User: The target is a DUF3828 domain-containing protein. Where does the nanobody sit on it?

Target: MKKILFVLLGLFISACAYAESPQLQFIKGMYDSNISKLKADETKDNKSDYRTIKDHYSFFSKYLDDNIKRLYSIYTKEKSLDETPLGLRRDCNYFYYLFIWMGLYLDPSAKLTFSEPSENMVQVTVGATKKTDVEGTVTYLVRCQKDGDCKIADIYKWGNFFTQHLAFKCGLL

Starting nanobody: QVQLQESGGGLVQAGGSLRLSCAASGNTYSVNIMGWYRQAPGKEREFVAAIFWNGVTNYADSVKGRFTISRDNAKNTVYLQMNSLKPEDTAVYYCASAFGKYWGQGTQVTVSS

Computed backbone of the complex, before any changes:
């Protein structure tokens, strides 16, 4: 009786330790959804186009938290990119690069490698294809509610967190 | 979605100290960055200090060395320790999150000479 109970508790703990985190499931789901979109666009005679930053945002925004969405609203509040209230240029128009990091131009045939280097962090590495070189690694800070709803709170690429880079480099505080 | 509740304001003599608190409740998506702004009568609201989830901070030049922002991530609470207070620090202090998407009600700080 006691030995059976300890074995069951041990198996229960081990089974929980092997379960994929909600953060990892969320990021994998985002990449699966993007790949499906990219494949569907190919079959439509490739007329779908992520030309505007607004079009890219409309696809990716559902994965983003209020911090990043607020930065997007500040970024787009101005009449043009050259007339942002902070006098920003290419150095502070990082939303195009953000969506590239999130897989805007992902080759659907690329091998994706996922890891969790720390709590609430999901790292994605994109393998080389015949069409593309390796783009390296992007790391997502993912926050999940108790009900399992998750959002991206920040993105690490090029040695910086996206929200912190904009806050410090671009005076968006 | 998120509610921000400030406390700790009041009246203090010049050279004194106060500690403000801001507790966030509700949705945790909005608290990656939290910060303090202030508005004196007849002036525009100005940035005071901000802190990110990982403890990285930023301060307005006017408060550097006198004010310290900190946070307790387990409580979703941000603190502003204000030392060496000056009459020009007199303002309503507002807690904010998500780069100014969400605001607290404000707490009055009055520094008498």
């Amino acid at each position: 009786m006691k030995k059976i109970l300890f074995v069951l508790l041990g198996l229960f703990i081990s089974a929980c330790a092997y379960a994929e985190s909600p953060q990892l499931q969320f990021i994998k789901g985002m990449y699966d959804s993007n790949i499906s979109k990219l494949k569907a666009d190919e079959t439509k005679d490739n007329k779908s186009d992520y030309r505007t930053i607004k079009d890219h945002y409309s696809f990716f925004s559902k994965y983003l938290d209020d911090n990043i969405k607020r930065l997007y609203s500040i970024y787009t509040k101005e009449k043009s990119l050259d007339e942002t209230p902070l006098g920003l240029r290419r150095d502070c128009n990082y939303f195009y690069y953000l969506f590239i990091w999130m897989g805007l131009y992902l080759d659907p045939s690329a091998k994706l490698t996922f890891s969790e280097p720390s709590e609430n962090m999901v790292q994605v590495t994109v393998g080389a294809t015949k069409k593309t070189d390796v783009e390296g690694t992007v790391t997502y800070l993912v926050r999940c509610q108790k009900d399992g709803d998750c959002k991206i709170a920040d993105i690490y690429k090029w040695g910086n967190f996206f929200t912190q880079h904009l806050a410090f480099k671009c005076g968006l505080l | 979605q998120v509610q921000l509740q400030e406390s700790g304001g009041g009246l203090v003599q010049a050279g004194g100290s106060l500690r403000l608190s801001c507790a966030a409740s509700g949705n945790t998506y909005s608290v990656n960055i939290m910060g303090w702004y202030r508005q004196a009568p007849g002036k525009e609201r100005e940035f005071v200090a901000a802190i990110f989830w990982n403890g990285v901070t930023n301060y307005a030049d006017s408060v550097k060395g006198r004010f310290t922002i900190s946070r307790d991530n387990a409580k979703n609470t941000v603190y502003l320790q204000m030392n060496s207070l000056k009459p020009e620090d007199t303002a309503v202090y507002y807690c904010a999150s998500a780069f100014g998407k969400y605001w607290g009600q404000g707490t009055q700080v009055t520094v008498s000479s």

Advisor: The site spans the target's helices around D66–L71 and T163–F168, strands around L141–D154, and loop residues including L173. Nanobody numbering is sequential along the chain. All structures and binding effects here are model predictions, not experimental findings.

User: I'm tempted to drop the swap W53F. Would that mean missing a better binder?

Advisor: No, predicted binding is about the same. In CDR2, phenylalanine rests against the target's M121, L141 and F161 just as tryptophan does, so a smaller aromatic ring seems sufficient. The starting design stays.

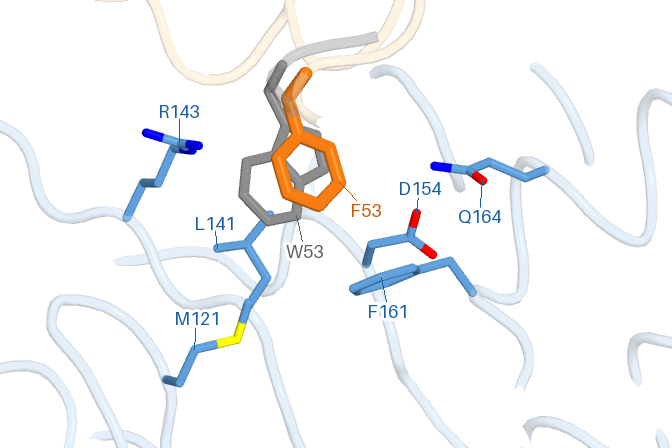
W53F near the target's M121, L141 and F161, with the old side chain gray, the new one orange and target residues blue. Throughout, dashed lines are the polar contacts of just the one model drawn; a bond that most other predictions lack is treated as absent in the text.

User: Does I33F+T57R hurt binding?

Advisor: No, modelled binding is essentially unchanged. In CDR1, I33 only grazes the target's N67 and L173, while F33 packs against L173 and makes a backbone hydrogen bond to N67. In CDR2, position 57 gives up a faint touch on the target's F168, and the binder's N58 loses L173. Gains and losses may cancel, and neither swap is kept.

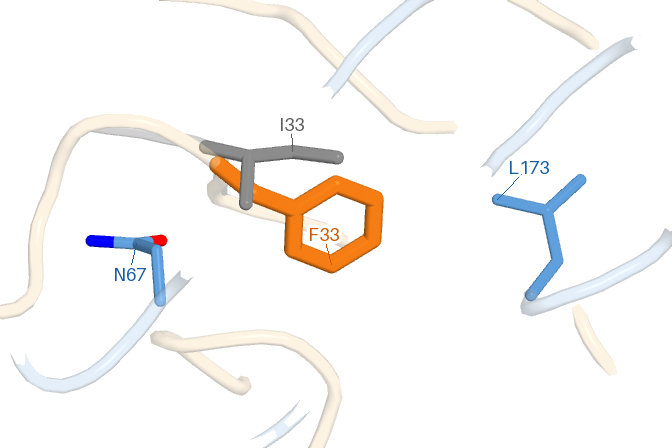
I33F beside the target's N67 and L173.

User: True or false: N32K would outperform the best design so far.

Advisor: False, it is predicted to fall far behind. N32, in CDR1, lies against the target's N67 and hydrogen-bonds to the backbone of A153. The lysine variant yields no reliable bound structure. A long, charged side chain probably cannot fit where a short amide does.

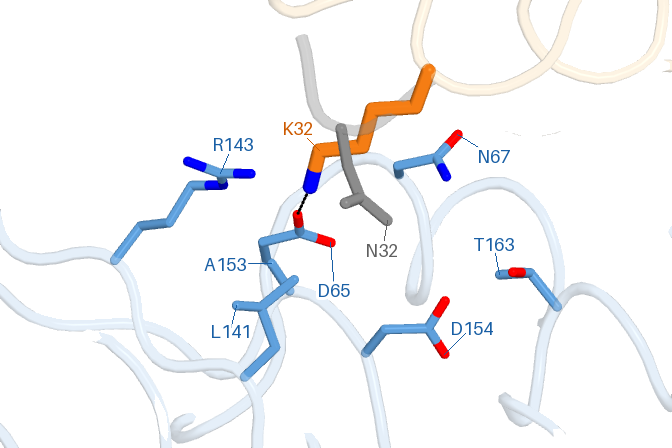
N32K near the target's N67, A153 and D154.

User: Is F99W a weaker or stronger partner for the target?

Advisor: Weaker, the model suggests. F99, in CDR3, nestles among the target's N67, L71, T163, A167 and L173, with a backbone hydrogen bond to R70. Tryptophan retains these, adds packing on R70 and hydrogen-bonds to N67, but the binder's Y29 loses its backbone bond to N67. The larger ring may disturb its surroundings, so extra contacts need not help.

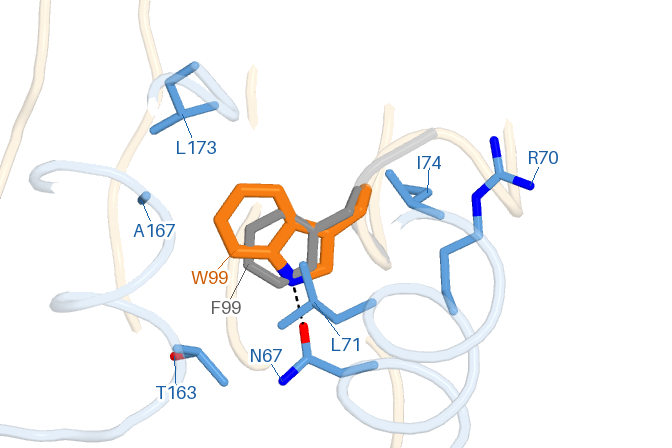
F99W among the target's N67, R70, L71, T163, A167 and L173.

User: If I skip F52I, do I miss a better binder?

Advisor: No, drop it; predicted binding declines sharply. F52, in CDR2, covers the target's T163, Q164, A167 and F168. With isoleucine, the model finds no convincing placement for the nanobody. Being hydrophobic is apparently not enough, and this helix face may need a broad, flat ring.

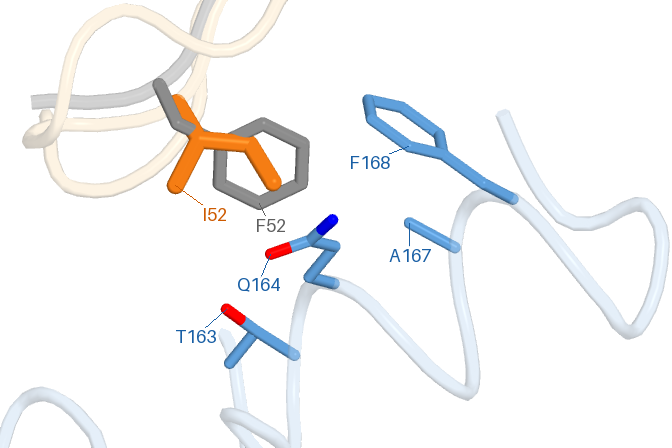
F52I facing the target's T163, Q164, A167 and F168.

User: Does G100L hurt binding?

Advisor: Yes, it does in the prediction. G100, in CDR3, just brushes the target's R70, and leucine finds no lasting contact. The binder's A98 trades packing on the target's D66 and N67 for a backbone bond to N67, and its N54 loses a hydrogen bond to Q164. Although binder residues Y29 and F99 gain the target's D65 and L172 respectively, the rearrangement seems to cost more than it returns.

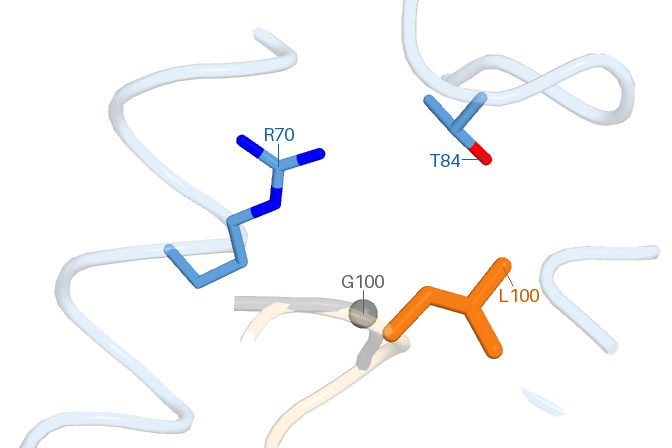
G100L near the target's R70 and T84.

User: True or false: V31Q+V56A would beat the best design so far.

Advisor: False, the two are expected to tie. In CDR1, V31 hardly reaches the target's N67, and glutamine holds no steady contact. In CDR2, alanine gives up V56's packing on the target's F168 and only skims Q164, while the binder's N58 loses L173. These contacts look dispensable in this combination. The starting design still stands.

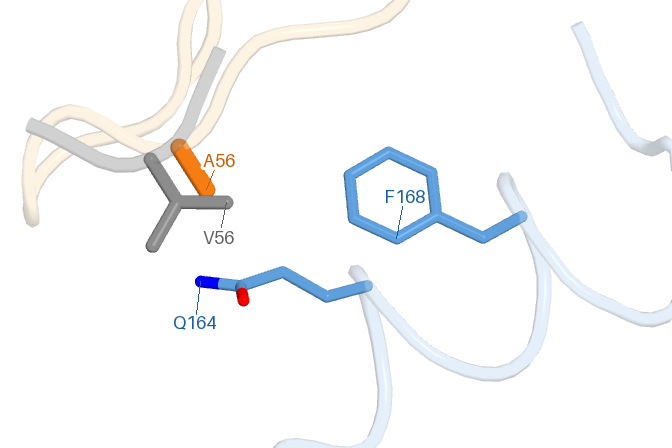
V56A beside the target's Q164 and F168.

User: Is V31T a weaker or stronger partner?

Advisor: Stronger, by prediction, and it becomes the best design so far. Threonine keeps valine's branched shape but replaces a methyl with a hydroxyl, which may suit this polar neighborhood. Both only graze the target's N67, so the contacts don't explain the gain.

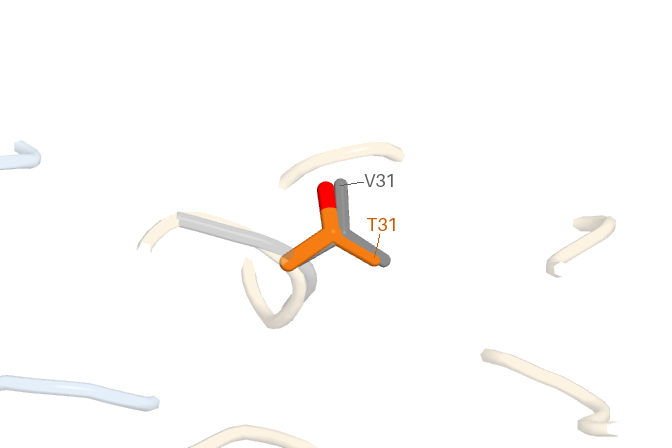
V31T, with no target residue close enough to be drawn.

User: I'm tempted to leave out F52D, now on the V31T design. Would I miss a better binder?

Advisor: No, computed binding drops steeply, with no trustworthy bound structure. Aspartate puts a small, charged group where the ring covers the target's T163, Q164, A167 and F168. Together with the isoleucine round, this suggests the patch depends on the ring's broad surface.

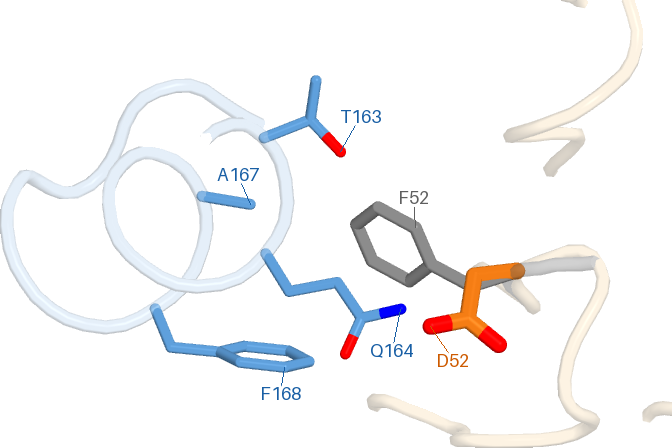
F52D laid onto the earlier design's pose, by the target's T163, Q164, A167 and F168.

User: Does I33L hurt binding?

Advisor: Yes, predicted binding weakens. Leucine, like isoleucine, makes only glancing contact with the target's N67 and L173. The binder even gains a hydrogen bond from S30 to the target's D66 and packing from framework Y37 onto L173, so the contacts leave the decline unexplained.

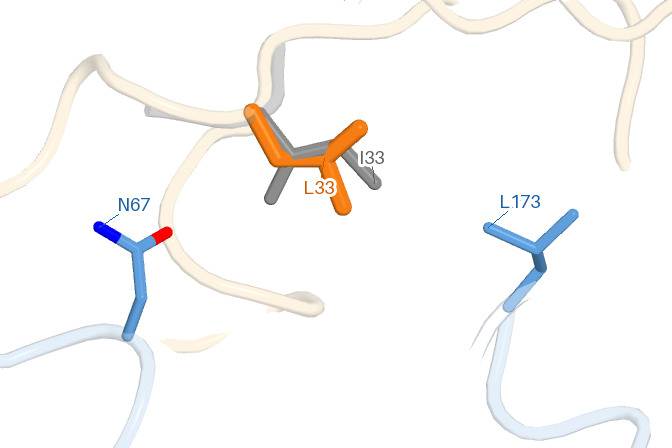
I33L near the target's N67 and L173.

User: True or false: Y29F+S30P would outperform the best design so far.

Advisor: False, it is expected to underperform. Y29, in CDR1, packs against the target's Q145, D149, C150 and K151. It also hydrogen-bonds to D149 and the backbones of D149 and C150, while its own backbone bonds to D66 and N67. F29 keeps the packing and adds R143 and C144, but all those bonds vanish. P30 also loosens serine's contact with the target's D66. The missing hydroxyl or proline's constrained backbone could be responsible, and this round cannot separate them.

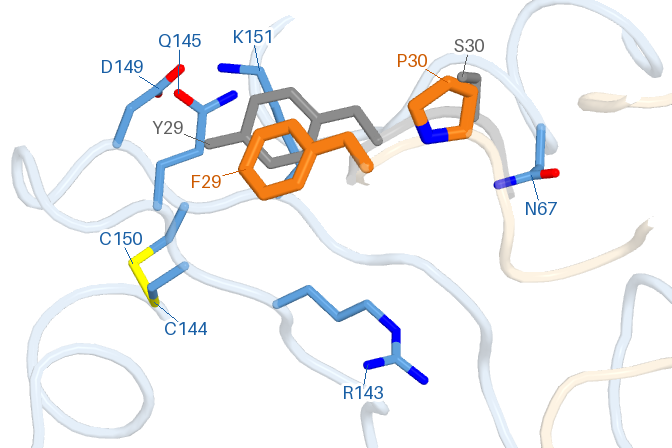
Y29F+S30P near the target's N67, R143, Q145, D149, C150 and K151.

User: Is G100R+K101Q a weaker or stronger partner?

Advisor: Stronger, according to the model, so both CDR3 swaps join V31T in the best design so far. Where glycine only brushes the target's R70, arginine reaches L173, plausibly with its long hydrocarbon stem. Q101 keeps lysine's packing on R70 and gives up its salt bridge to the target's D66, though losing that charge may ease repulsion from R70.

In CDR1, S30 gains a hydrogen bond to the target's D66, T31 gains one to R143, and N32 packs against A153. Meanwhile, the binder's W53 loses the target's M121 and F161, and its A98 loses D66. Neither swap can take the credit alone.

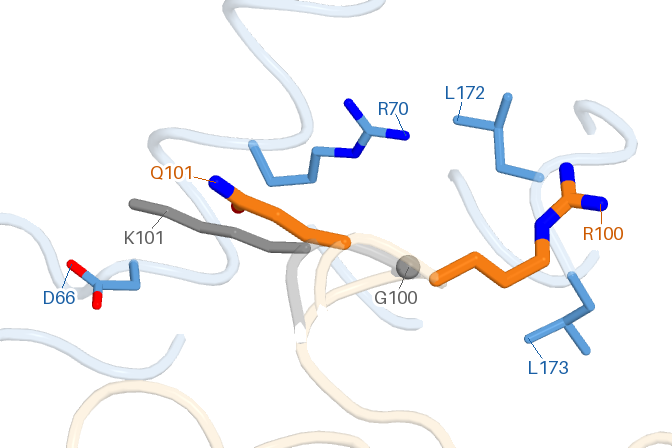
G100R+K101Q among the target's D66, R70, L172 and L173.

User: Would dropping S30Y mean missing a better binder?

Advisor: No, predicted binding is far worse. Tyrosine keeps serine's hydrogen bond to the target's D66 and adds packing there. However, the binder's Y29 loses its backbone bond to D66, T31 loses its bond to R143, and N32 comes off A153. New contacts from the binder's Y29 to R143 and W53 to M121 evidently don't compensate. The bulky ring probably pushes CDR1 out of position.

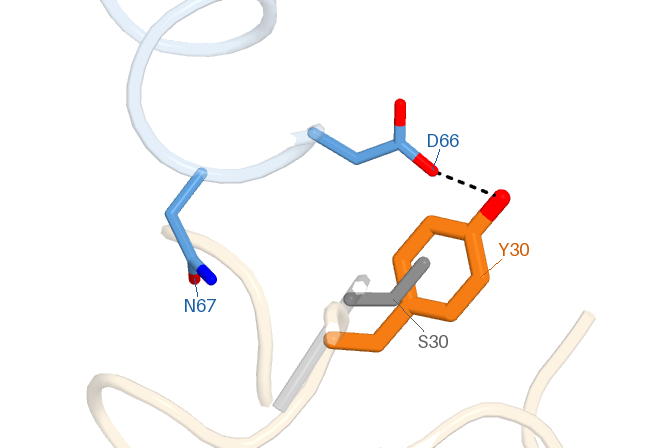
S30Y beside the target's D66 and N67.

User: Does T57L hurt binding?

Advisor: No, computed binding is essentially unchanged. Threonine and leucine both merely skim the target's F168, so a more hydrophobic side chain seems to have little to grip here. T57 stays.

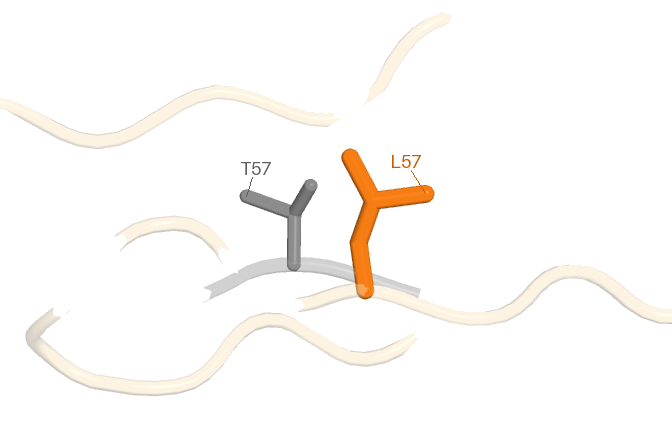
T57L, with no target residue near enough to be drawn.

User: True or false: A98Y+R100T would beat the best design so far.

Advisor: False, it is predicted to do much worse, and no dependable complex emerges. In CDR3, A98 sits against the target's N67 and R100 against L173. Tyrosine may crowd the first spot and threonine may be too short for the second, but either swap could be the cause.

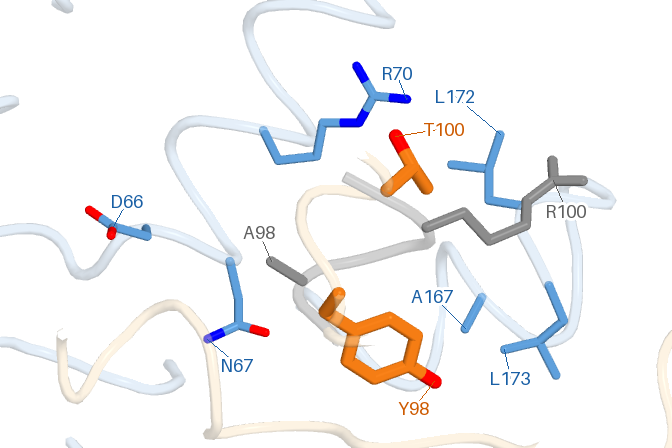
A98Y+R100T laid onto the earlier design's pose, near the target's D66, N67, R70 and L173.

User: Which design is best overall?

Advisor: V31T+G100R+K101Q, which is predicted to bind far better than the start. Confidence in its modelled interface is moderate.

Final nanobody: QVQLQESGGGLVQAGGSLRLSCAASGNTYSTNIMGWYRQAPGKEREFVAAIFWNGVTNYADSVKGRFTISRDNAKNTVYLQMNSLKPEDTAVYYCASAFRQYWGQGTQVTVSS

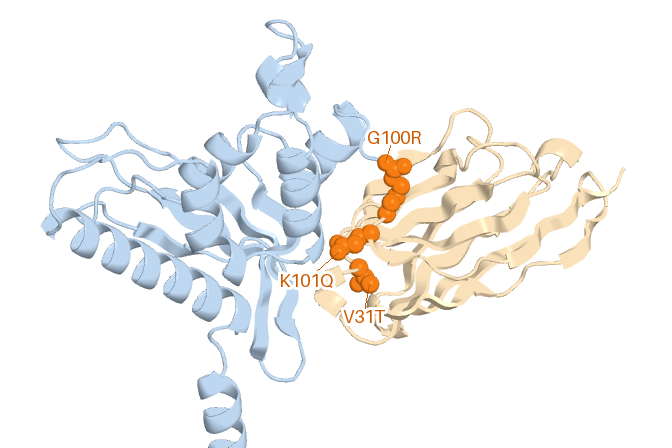
The final complex, with the target pale blue, the binder pale orange and side chains that differ from the start as orange spheres.

User: What does this target want from a binder?

Advisor: The predictions favor a hydrogen-bonding CDR1 alongside well-fitted aromatic rings in CDR2 and CDR3. In CDR1, that means tyrosine at 29 against the target's Q145 and D149–K151, and compact polar residues at 30, 31 and 32 for D66, R143 and the A153 backbone. Phenylalanine is favored at binder position 52, on the T163–F168 helix face, and at 99, among the target's N67, L71, T163 and A167. The binder's R100 and Q101 are favored as a pair, meeting the target's L173 and R70. Binder positions 53, 56 and 57 appear more forgiving.

The predictions argue against losing the binder's ring at 52, adding bulk at 30, 32 or 99, and placing leucine at 33 or 100. They also disfavor Y29F+S30P and A98Y+R100T as pairs. Above all, they favor side chains that fit without disturbing CDR1's hydrogen bonds.